# Substitutions in a minibinder against diaminopimelate epimerase

The surface covered by the binder lay on diaminopimelate epimerase from Selenomonadaceae. It comprised a β-strand with backbone groups available for pairing and a neighboring helix and loop bearing hydrophobic and basic side chains. Every structure and outcome described here was a computed prediction rather than a laboratory measurement.

Target sequence: MTLFAIYKAYFVILLHIHACYNKTIASKKERVTGMMIVRICKVEKQEYMVMDGTTGFMPGAAAIRLLAHRRFGVGADRVLVFTGSEEIPSFKAFTADGEEQEMQEADYAALAKVKEDFEVHLTDSFVRRLRAADGSKMAAAC

Starting minibinder, 85 residues: GKTYTRKMKDSNGNPVTVTIELDDNGVITLRIKWTKTGIERPIQIFRIDSDPEEMEKITQNLQRLLFSEDGTKEIDELFKPRDDQ

In silico complex, binder last:
């Protein structure tokens, strides 16, 4: 099994390869120029992996399990993936087993620790807006 | 810094070049380059407050994961869909 299984949402990889192979989609330069940023930090004895998913890649549960695995991957207790935009702040939180969960208070502390390594989209203003949006989602009980 | 490169194929059989680079600052850059299109997907990995030994261990984990043909059977369990559960 290869790293491609870690980063493979099956359709994302296929769409990425097809779009790039055709070379006809000039509007895809955002996808080409993006570097995915992965940062690991510790908050209260818990290790967090924070990923920027805005480059069109969203890891599946298996990829998260492998990345979070301490023997085979990078190692983390919890994974946060940026799924929003500068206009719509959104993170998804995952356990090390790849199960999606709601954002917790400690998750925002992890974002604060890594924000200087991410570009401007993790500013204090962004984090405040993210907290507000998450509060509304929790009240709506998805 | 250290660099590890291997030519391999993605899950669809397309030729790719995979590079793992650990620089002198302890930052890992993982590059997957699709040979025919030249498209790259660079991934930068760094642990805040790490020491060089921690990043070296992570680099070796990734090298073993990506470049090992054997010893990945436990890893394959992590990639299996959970549809039959």
């Amino acid at each position: 099994m290869t790293l491609f299984a870690i980063y493979k949402a099956y359709f994302v990889i296929l769409l990425h390869i097809h779009a790039c192979y055709n070379k006809t989609i000039a509007s895809k330069k955002e996808r080409v120029t993006g570097m995915m940023i992965v940062r690991i930090c510790k908050v209260e004895k818990q290790e967090y992996m924070v990923m920027d998913g805005t480059t069109g890649f969203m890891p599946g549960a298996a990829a998260i399990r492998l990345l979070a695995h301490r023997r085979f991957g990078v190692g983390a207790d919890r994974v946060l993936v940026f799924t929003g935009s500068e206009e719509i702040p959104s993170f998804k939180a995952f356990t090390a087993d790849g199960e999606e969960q709601e954002m917790q208070e400690a998750d925002y502390a992890a974002l604060a620790k890594v924000k200087e390594d991410f570009e401007v989209h993790l500013t204090d203003s962004f984090v405040r807006r993210l907290r507000a949006a998450d509060g509304s989602k929790m009240a709506a009980a998805c | 810094g250290k660099t590890y490169t291997r030519k391999m194929k993605d899950s669809n059989g397309n030729p790719v070049t995979v590079t793992i680079e650990l620089d002198d600052n302890g930052v890992i850059t993982l590059r997957i380059k699709w040979t025919k299109t030249g498209i790259e997907r660079p991934i930068q990995i760094f642990r805040i407050d790490s020491d060089p030994e921690e990043m070296e261990k992570i680099t070796q984990n990734l090298q073993r994961l990506l470049f090992s043909e054997d010893g990945t059977k436990e890893i394959d369990e992590l990639f299996k869909p959970r549809d039959d559960q």

In the starting complex, binder residues Pro42 to Ile48, in and just beyond strand 4, ran along target Met35 to Cys41. The binder's two helices covered target residues between Ala62 and Val74. Each trial made one substitution in the parent sequence, meaning the best binder design up to that point.

## Trial 1: R64Y

Binder Arg64, in helix 1, formed a hydrogen bond to the backbone of target Arg71. With tyrosine in its place, the design was far less likely to bind, by the model. The variant could not be placed reliably on the target, so its contacts were unknown. Possibly the rigid ring could not reproduce the hydrogen bond made by the long, flexible arginine.

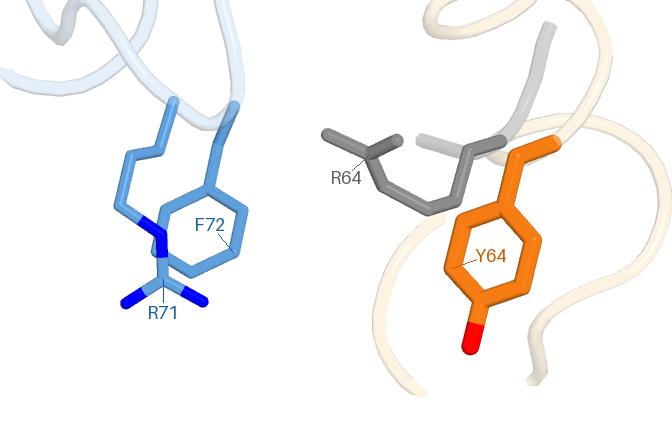
R64Y overlaid on the parent's pose, with the old side chain gray, the new one orange, and target Arg71 and Phe72 blue. The close-ups each come from a single predicted structure, whose polar contacts are dashed; the discussion ignores those that don't recur across predictions.

## Trial 2: L30M

Methionine replaced binder Leu30, a strand 3 residue with no consistent target contact. The variant was predicted to bind much more weakly. Met30 reached target Leu14, but the binder shifted, and its Gln44 lost contact with target Ile37 and Arg39. Exchanging a branched side chain for a longer one may have disturbed the packing that supported strand 4.

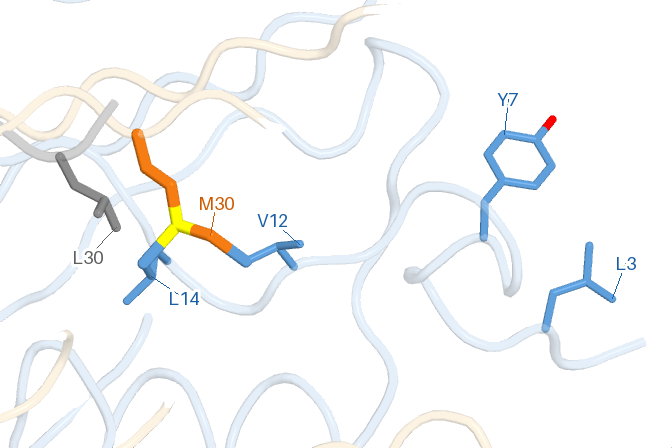
L30M with target Leu3, Tyr7, Val12 and Leu14.

## Trial 3: R82D

Arg82, in the binder's terminal loop, rested against the similarly charged target Arg65. Reversing its charge with aspartate was expected to reduce affinity. The binder moved, and Asp82 found no lasting partner. Removing an apparent repulsion had not created a salt bridge, perhaps because aspartate was too short.

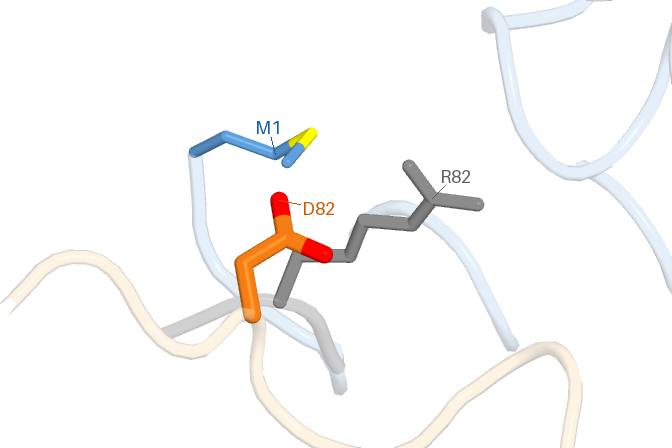
R82D and target Met1, with the parent overlaid on the variant's pose.

## Trial 4: R41V

Binder Arg41, in strand 4, only grazed target Thr55. The valine variant was inferior by the score. Val41 brushed target His18, and in the shifted complex binder Ile48 gained target Val114 and Asp117 while binder Gln44 lost target Ile37. Although valine generally suits strands, a long polar side chain may have better suited this margin of the interface.

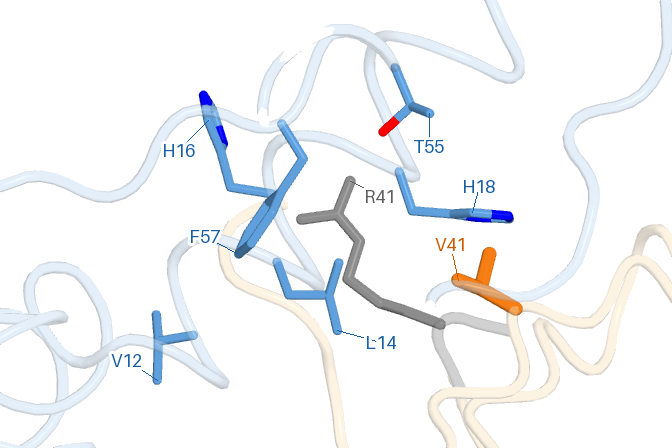
R41V with nearby target residues, including His18, Thr55 and Phe57.

## Trial 5: I32T

Binder Ile32, in strand 3, had no regular partner on the target and was changed to threonine. The design was predicted to bind more weakly. Thr32 also lacked a partner, yet the binder adopted a different orientation. Direct contacts did not explain the result, though a smaller, polar residue might have loosened the binder's own packing.

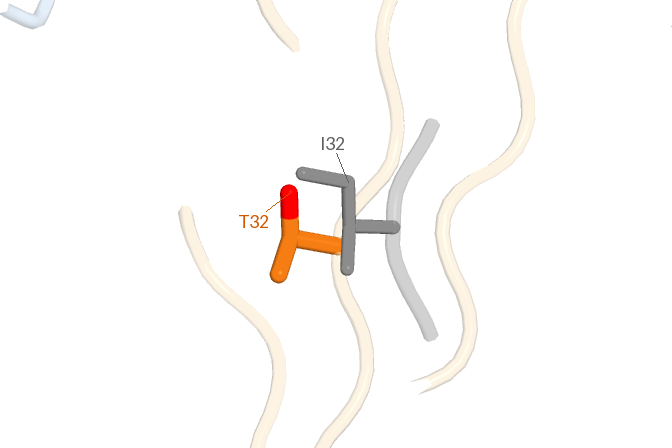
I32T, with the parent overlaid on the variant's pose.

## Trial 6: R47W

In strand 4, binder Arg47 lay against target Ile40 and formed a salt bridge with target Glu47. Substitution with tryptophan was expected to reduce affinity greatly. The binder docked differently, with Trp47 against target Arg39 and Phe118. A neutral ring could not preserve the charge pair, which had probably helped to position the strand.

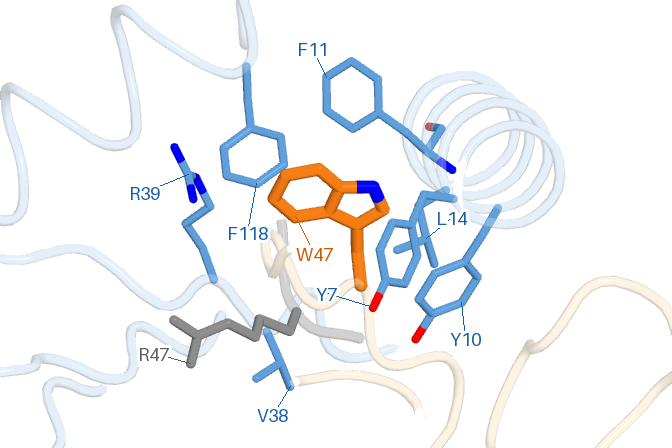
R47W in the variant's pose, with target residues including Val38, Arg39 and Phe118.

## Trial 7: Q44A

Binder Gln44, midway along strand 4, paired through its backbone with target Met36 and Val38. It also touched target Met35 and Ile37 and hydrogen-bonded to target Arg39. Shortening it to alanine left the design far less likely to bind, by the model. No dependable arrangement of the complex emerged. Alanine retained the backbone groups, so lost side-chain packing or its lower preference for strands was a plausible cause.

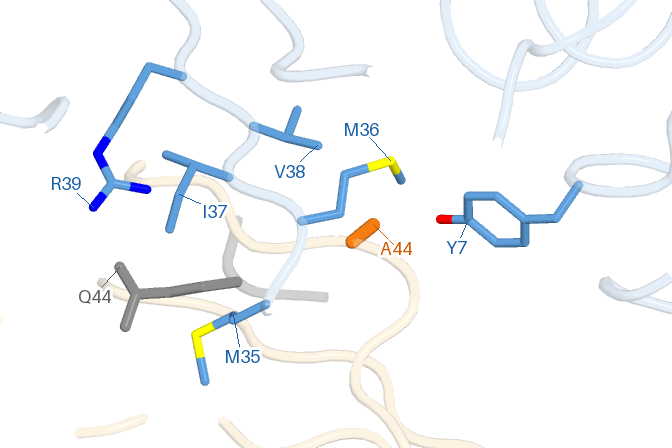
Q44A overlaid on the parent's pose, with target Met35 through Arg39.

## Trial 8: I43T

Threonine was substituted for binder Ile43, which sat in strand 4 against target Met36. The variant was inferior by the score. It settled in another orientation, where Thr43 merely skimmed target Val32. Both amino acids are β-branched, which suggested that isoleucine's larger nonpolar surface mattered beside the methionine.

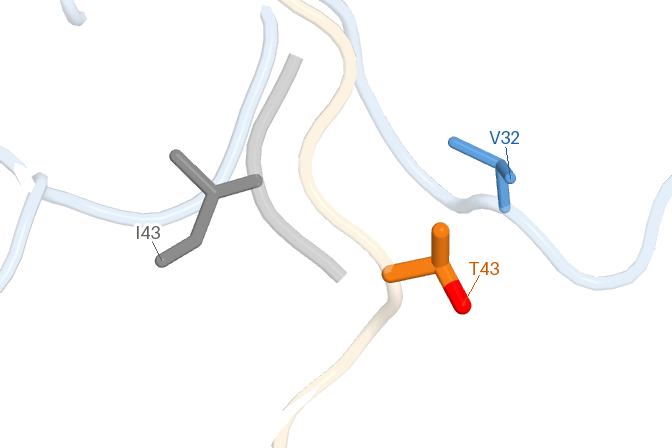
I43T and target Val32, with the parent overlaid on the variant's pose.

## Trial 9: R64H

Binder Arg64, hydrogen-bonded to the backbone of target Arg71, was next changed to histidine. This design was predicted to bind much more weakly. His64 made no sustained contact, and as the binder shifted, its Asn61 lost a hydrogen bond to target Gly73. Histidine can donate hydrogen bonds, but it probably lacked the reach to hold helix 1 against this target loop.

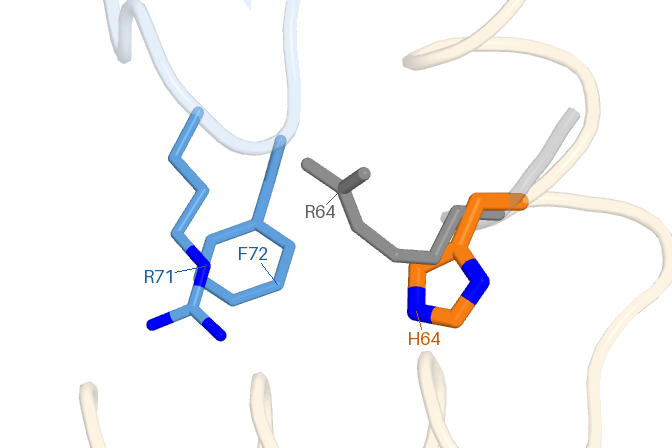
R64H beside target Arg71 and Phe72.

## Trial 10: T37I

Thr37, in a binder loop, made glancing contact with target Tyr21. Isoleucine here was expected to reduce affinity. Ile37 had no steady partner, although the repositioned binder brought its Arg64 and Leu65 against target Phe72. These contacts offered no clear explanation.

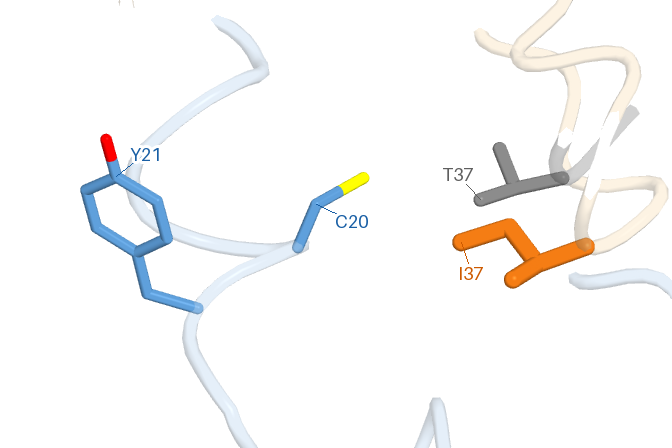
T37I near target Cys20 and Tyr21.

## Trial 11: S50D

Binder Ser50, in the loop after strand 4, had no consistent target contact and was replaced by aspartate. The variant was predicted to bind more tightly and became the parent sequence.

Asp50 had no lasting contact either, but the binder shifted. Its Arg41, Ile45 and Phe46 gained packing against target Gly34, Ile40 and Ile37, respectively, while its Gln44 gave up target Ile37 and Arg39. The benefit appeared indirect, perhaps arising from a change in the loop's shape or charge.

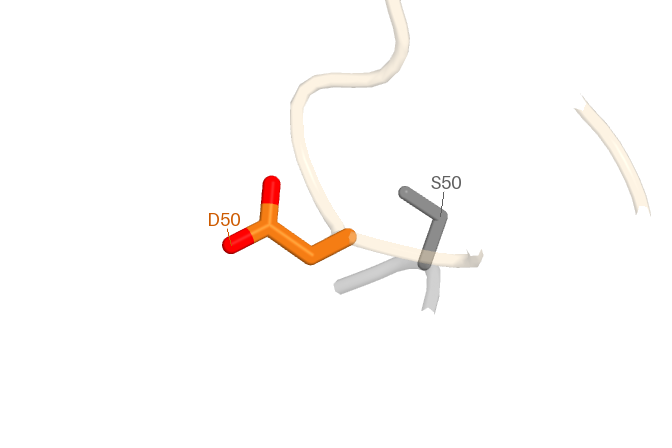
S50D in the binder loop after strand 4.

## Trial 12: R41W

In the new parent sequence, binder Arg41 touched target Tyr21 and Gly34 and hydrogen-bonded to the glycine's backbone. With tryptophan there, the design was less likely to bind, by the model. Trp41 lay against target Leu15, His16, Ala19 and Met36 in a shifted complex. As with valine, a hydrophobic side chain seemed a poor exchange for arginine's flexibility and polar tip.

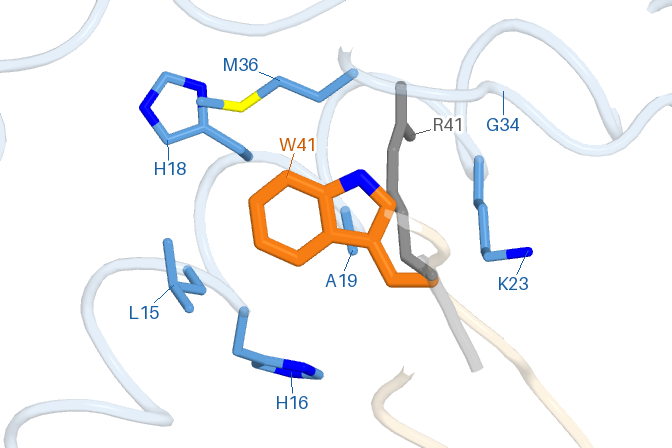
R41W with target residues including Leu15, His16, Ala19, Gly34 and Met36.

## Trial 13: R64Y

With S50D present, binder Arg64 still bonded to the backbone of target Arg71, lay near that residue's positive charge, and touched target Phe72. Tyrosine in this background was far inferior by the score. Tyr64 kept the phenylalanine contact but not the hydrogen bond, and the shifted binder lost the bond from its Asn61 to target Gly73. Bonding to this loop's backbone apparently outweighed any relief of charge repulsion.

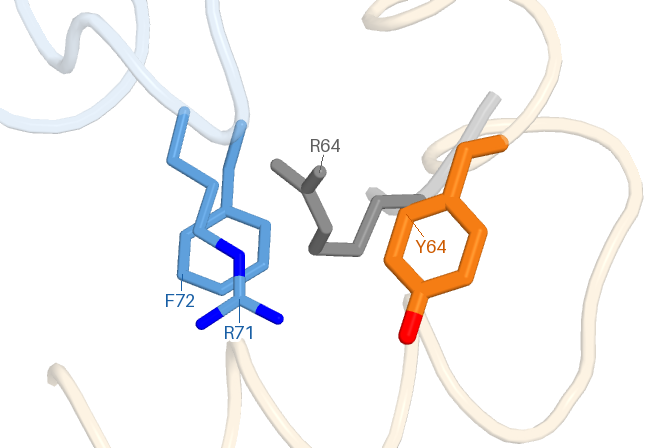
R64Y with target Arg71 and Phe72.

## Trial 14: Q44W

Binder Gln44, now touching target Met35 and still paired with target Met36 and Val38, was enlarged to tryptophan. The substitution was expected to reduce affinity. Trp44 instead met target Leu66 and Leu67, and binder Ile45 lost target Val38 and Ile40. The bulky ring probably drew the strand out of position. Together with Q44A, this suggested a need for intermediate size.

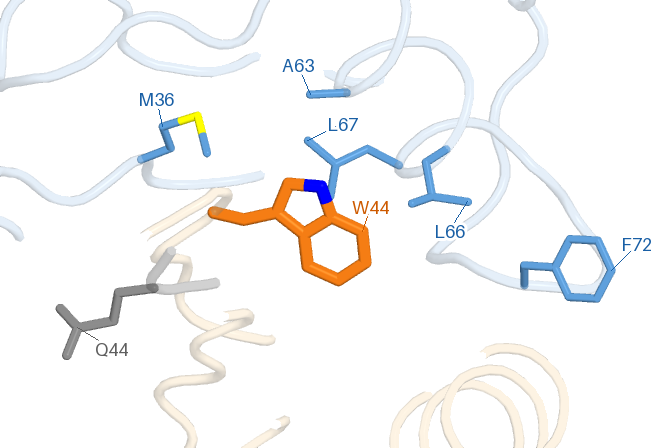
Q44W in the variant's pose, with target Met36, Ala63, Leu66, Leu67 and Phe72.

## Trial 15: R47S

Serine replaced binder Arg47, which still contacted target Ile40 and formed the salt bridge to target Glu47. The design was predicted to bind far more weakly. Ser47 retained the isoleucine contact without the bridge. The binder shifted, and a new bridge from its Asp49 to target Lys113 did not compensate. Large and small neutral replacements had now both fared badly, pointing to arginine's charge as the likely requirement.

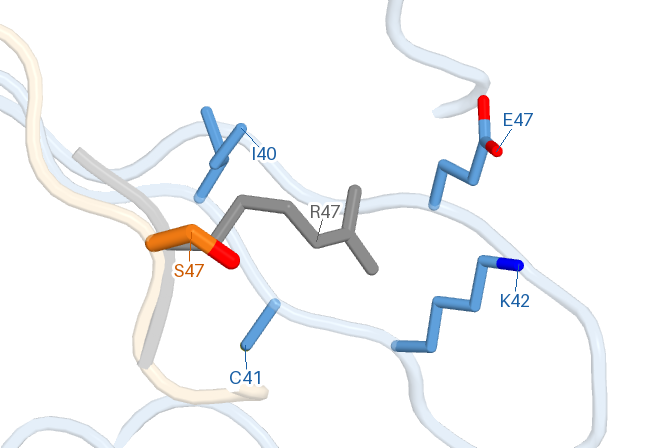
R47S with target Ile40, Cys41, Lys42 and Glu47.

## Trial 16: E69R

Binder Glu69, in helix 2, made no sustained contact with the target. Reversing its charge with arginine was expected to enhance affinity, and E69R joined S50D in the parent sequence.

Arg69 also lacked a regular partner. In the adjusted complex, binder Arg41 moved from target Gly34 to Phe57, binder Pro42 met target Gly34, and binder Gln44 regained its hydrogen bond to target Arg39. Binder Ile45 and Phe46 lost target Val74 and Ile37, respectively. The new charge may have acted within the binder, but the contacts did not establish a cause.

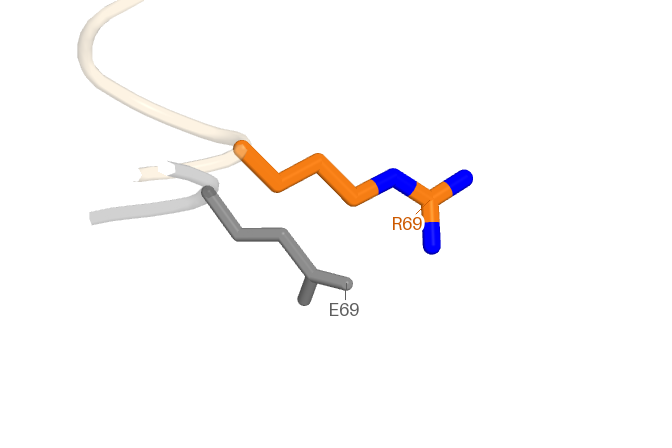
E69R, with the parent overlaid on the variant's pose.

## Trial 17: E74M

Binder Glu74, in helix 2, only brushed target Leu66. Changing it to methionine made the design less likely to bind, by the model. Met74 packed against that leucine, but binder Leu78 lost its own contact with it. Binder Arg64 also lost target Phe72, and binder Arg82 lost its backbone bond to target Met58. The methionine may have competed for a hydrophobic surface that was already occupied.

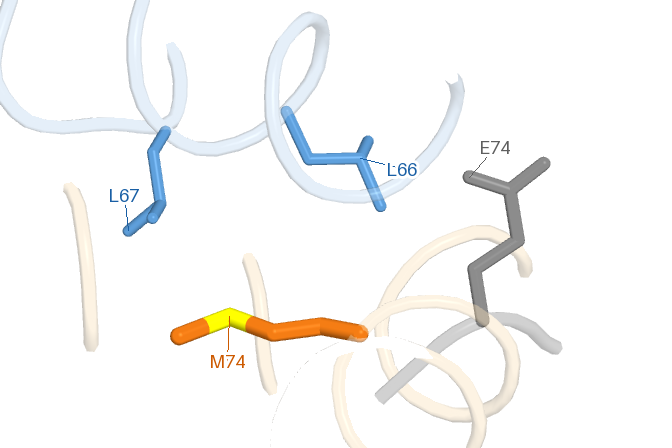
E74M in the variant's pose, with target Leu66 and Leu67.

## Trial 18: R82K

Binder Arg82 now lay against target Met58 and Gly60, sharing a backbone hydrogen bond with the methionine. The lysine variant was far inferior by the score. Lys82 held no steady contact, and in the shifted complex binder Ile43, Gln44 and Glu77 lost target Phe57, Arg39 and Ala62, respectively. Positive charge alone seemed insufficient, and arginine's broad guanidinium group may have helped to seat the loop.

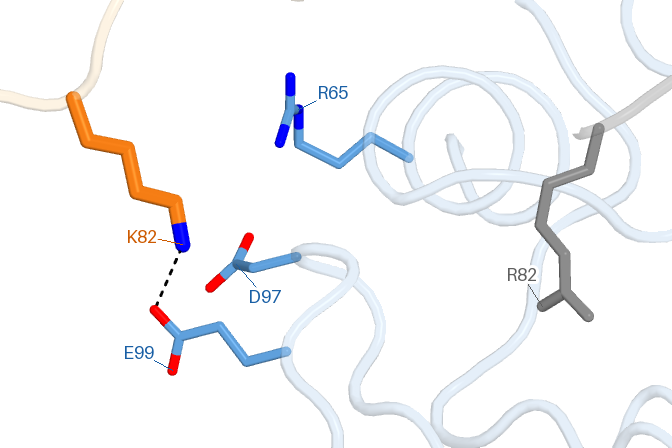
R82K in the variant's pose, with target Arg65, Asp97 and Glu99.

## Trial 19: R82H

Histidine was then substituted for the same binder arginine, which rested on target Met58 and Gly60. The design was predicted to bind more weakly. His82 touched target Met58 and hydrogen-bonded to its backbone but missed the glycine, while the shifted binder gained a salt bridge from its Glu74 to target Arg65. The flat ring perhaps reproduced only part of arginine's packing.

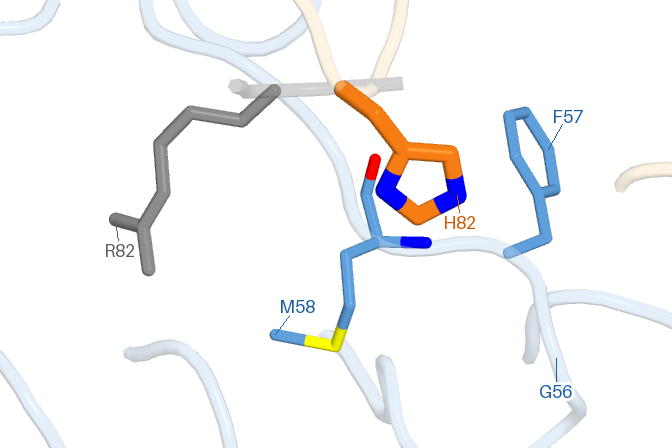
R82H in the variant's pose, with target Gly56, Phe57 and Met58.

## The resulting design

The best design overall carried S50D and E69R. It was predicted to bind much more tightly than the starting minibinder, and its interface was modelled with confidence.

Final sequence: GKTYTRKMKDSNGNPVTVTIELDDNGVITLRIKWTKTGIERPIQIFRIDDDPEEMEKITQNLQRLLFSRDGTKEIDELFKPRDDQ

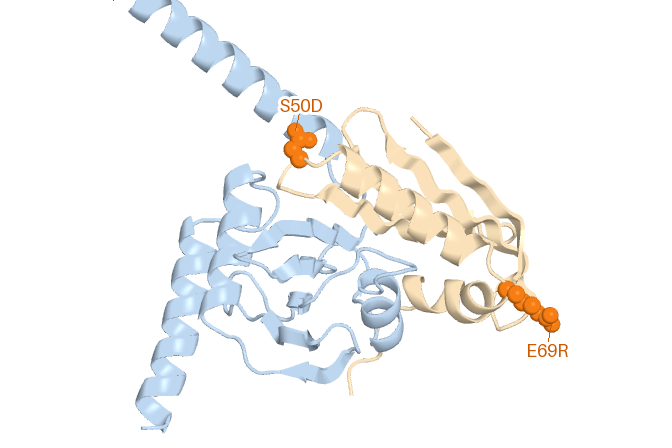
The final complex, with the target pale blue, the binder pale orange, and the S50D and E69R side chains as orange spheres.

## What the target wanted from a binder

The predictions favored a binder strand paired with the backbone of target Met36, Val38 and Ile40. Along that strand they preferred flexible, polar Arg41, hydrophobic Ile43, medium-sized Gln44, and positively charged Arg47 opposite target Glu47. Binder Ile45 and Phe46 added packing but were not varied.

Beyond the strand, they favored binder Arg64, which joined binder Asn61 in hydrogen bonding to the backbone of the target loop from Arg70 to Gly73. Binder Leu78 covered the hydrophobic patch at target Leu66 and Leu67, and binder Arg82, finally beside target Met58, was preferred to every replacement tried.

The predictions argued against replacing these interface arginines, even near a like charge, against altering binder Leu30 or Ile32 in the ways tried, and against adding hydrophobic residues at binder positions 37, 41 or 74. Both favored substitutions changed the charge at positions without steady target contact and left the interface side chains intact.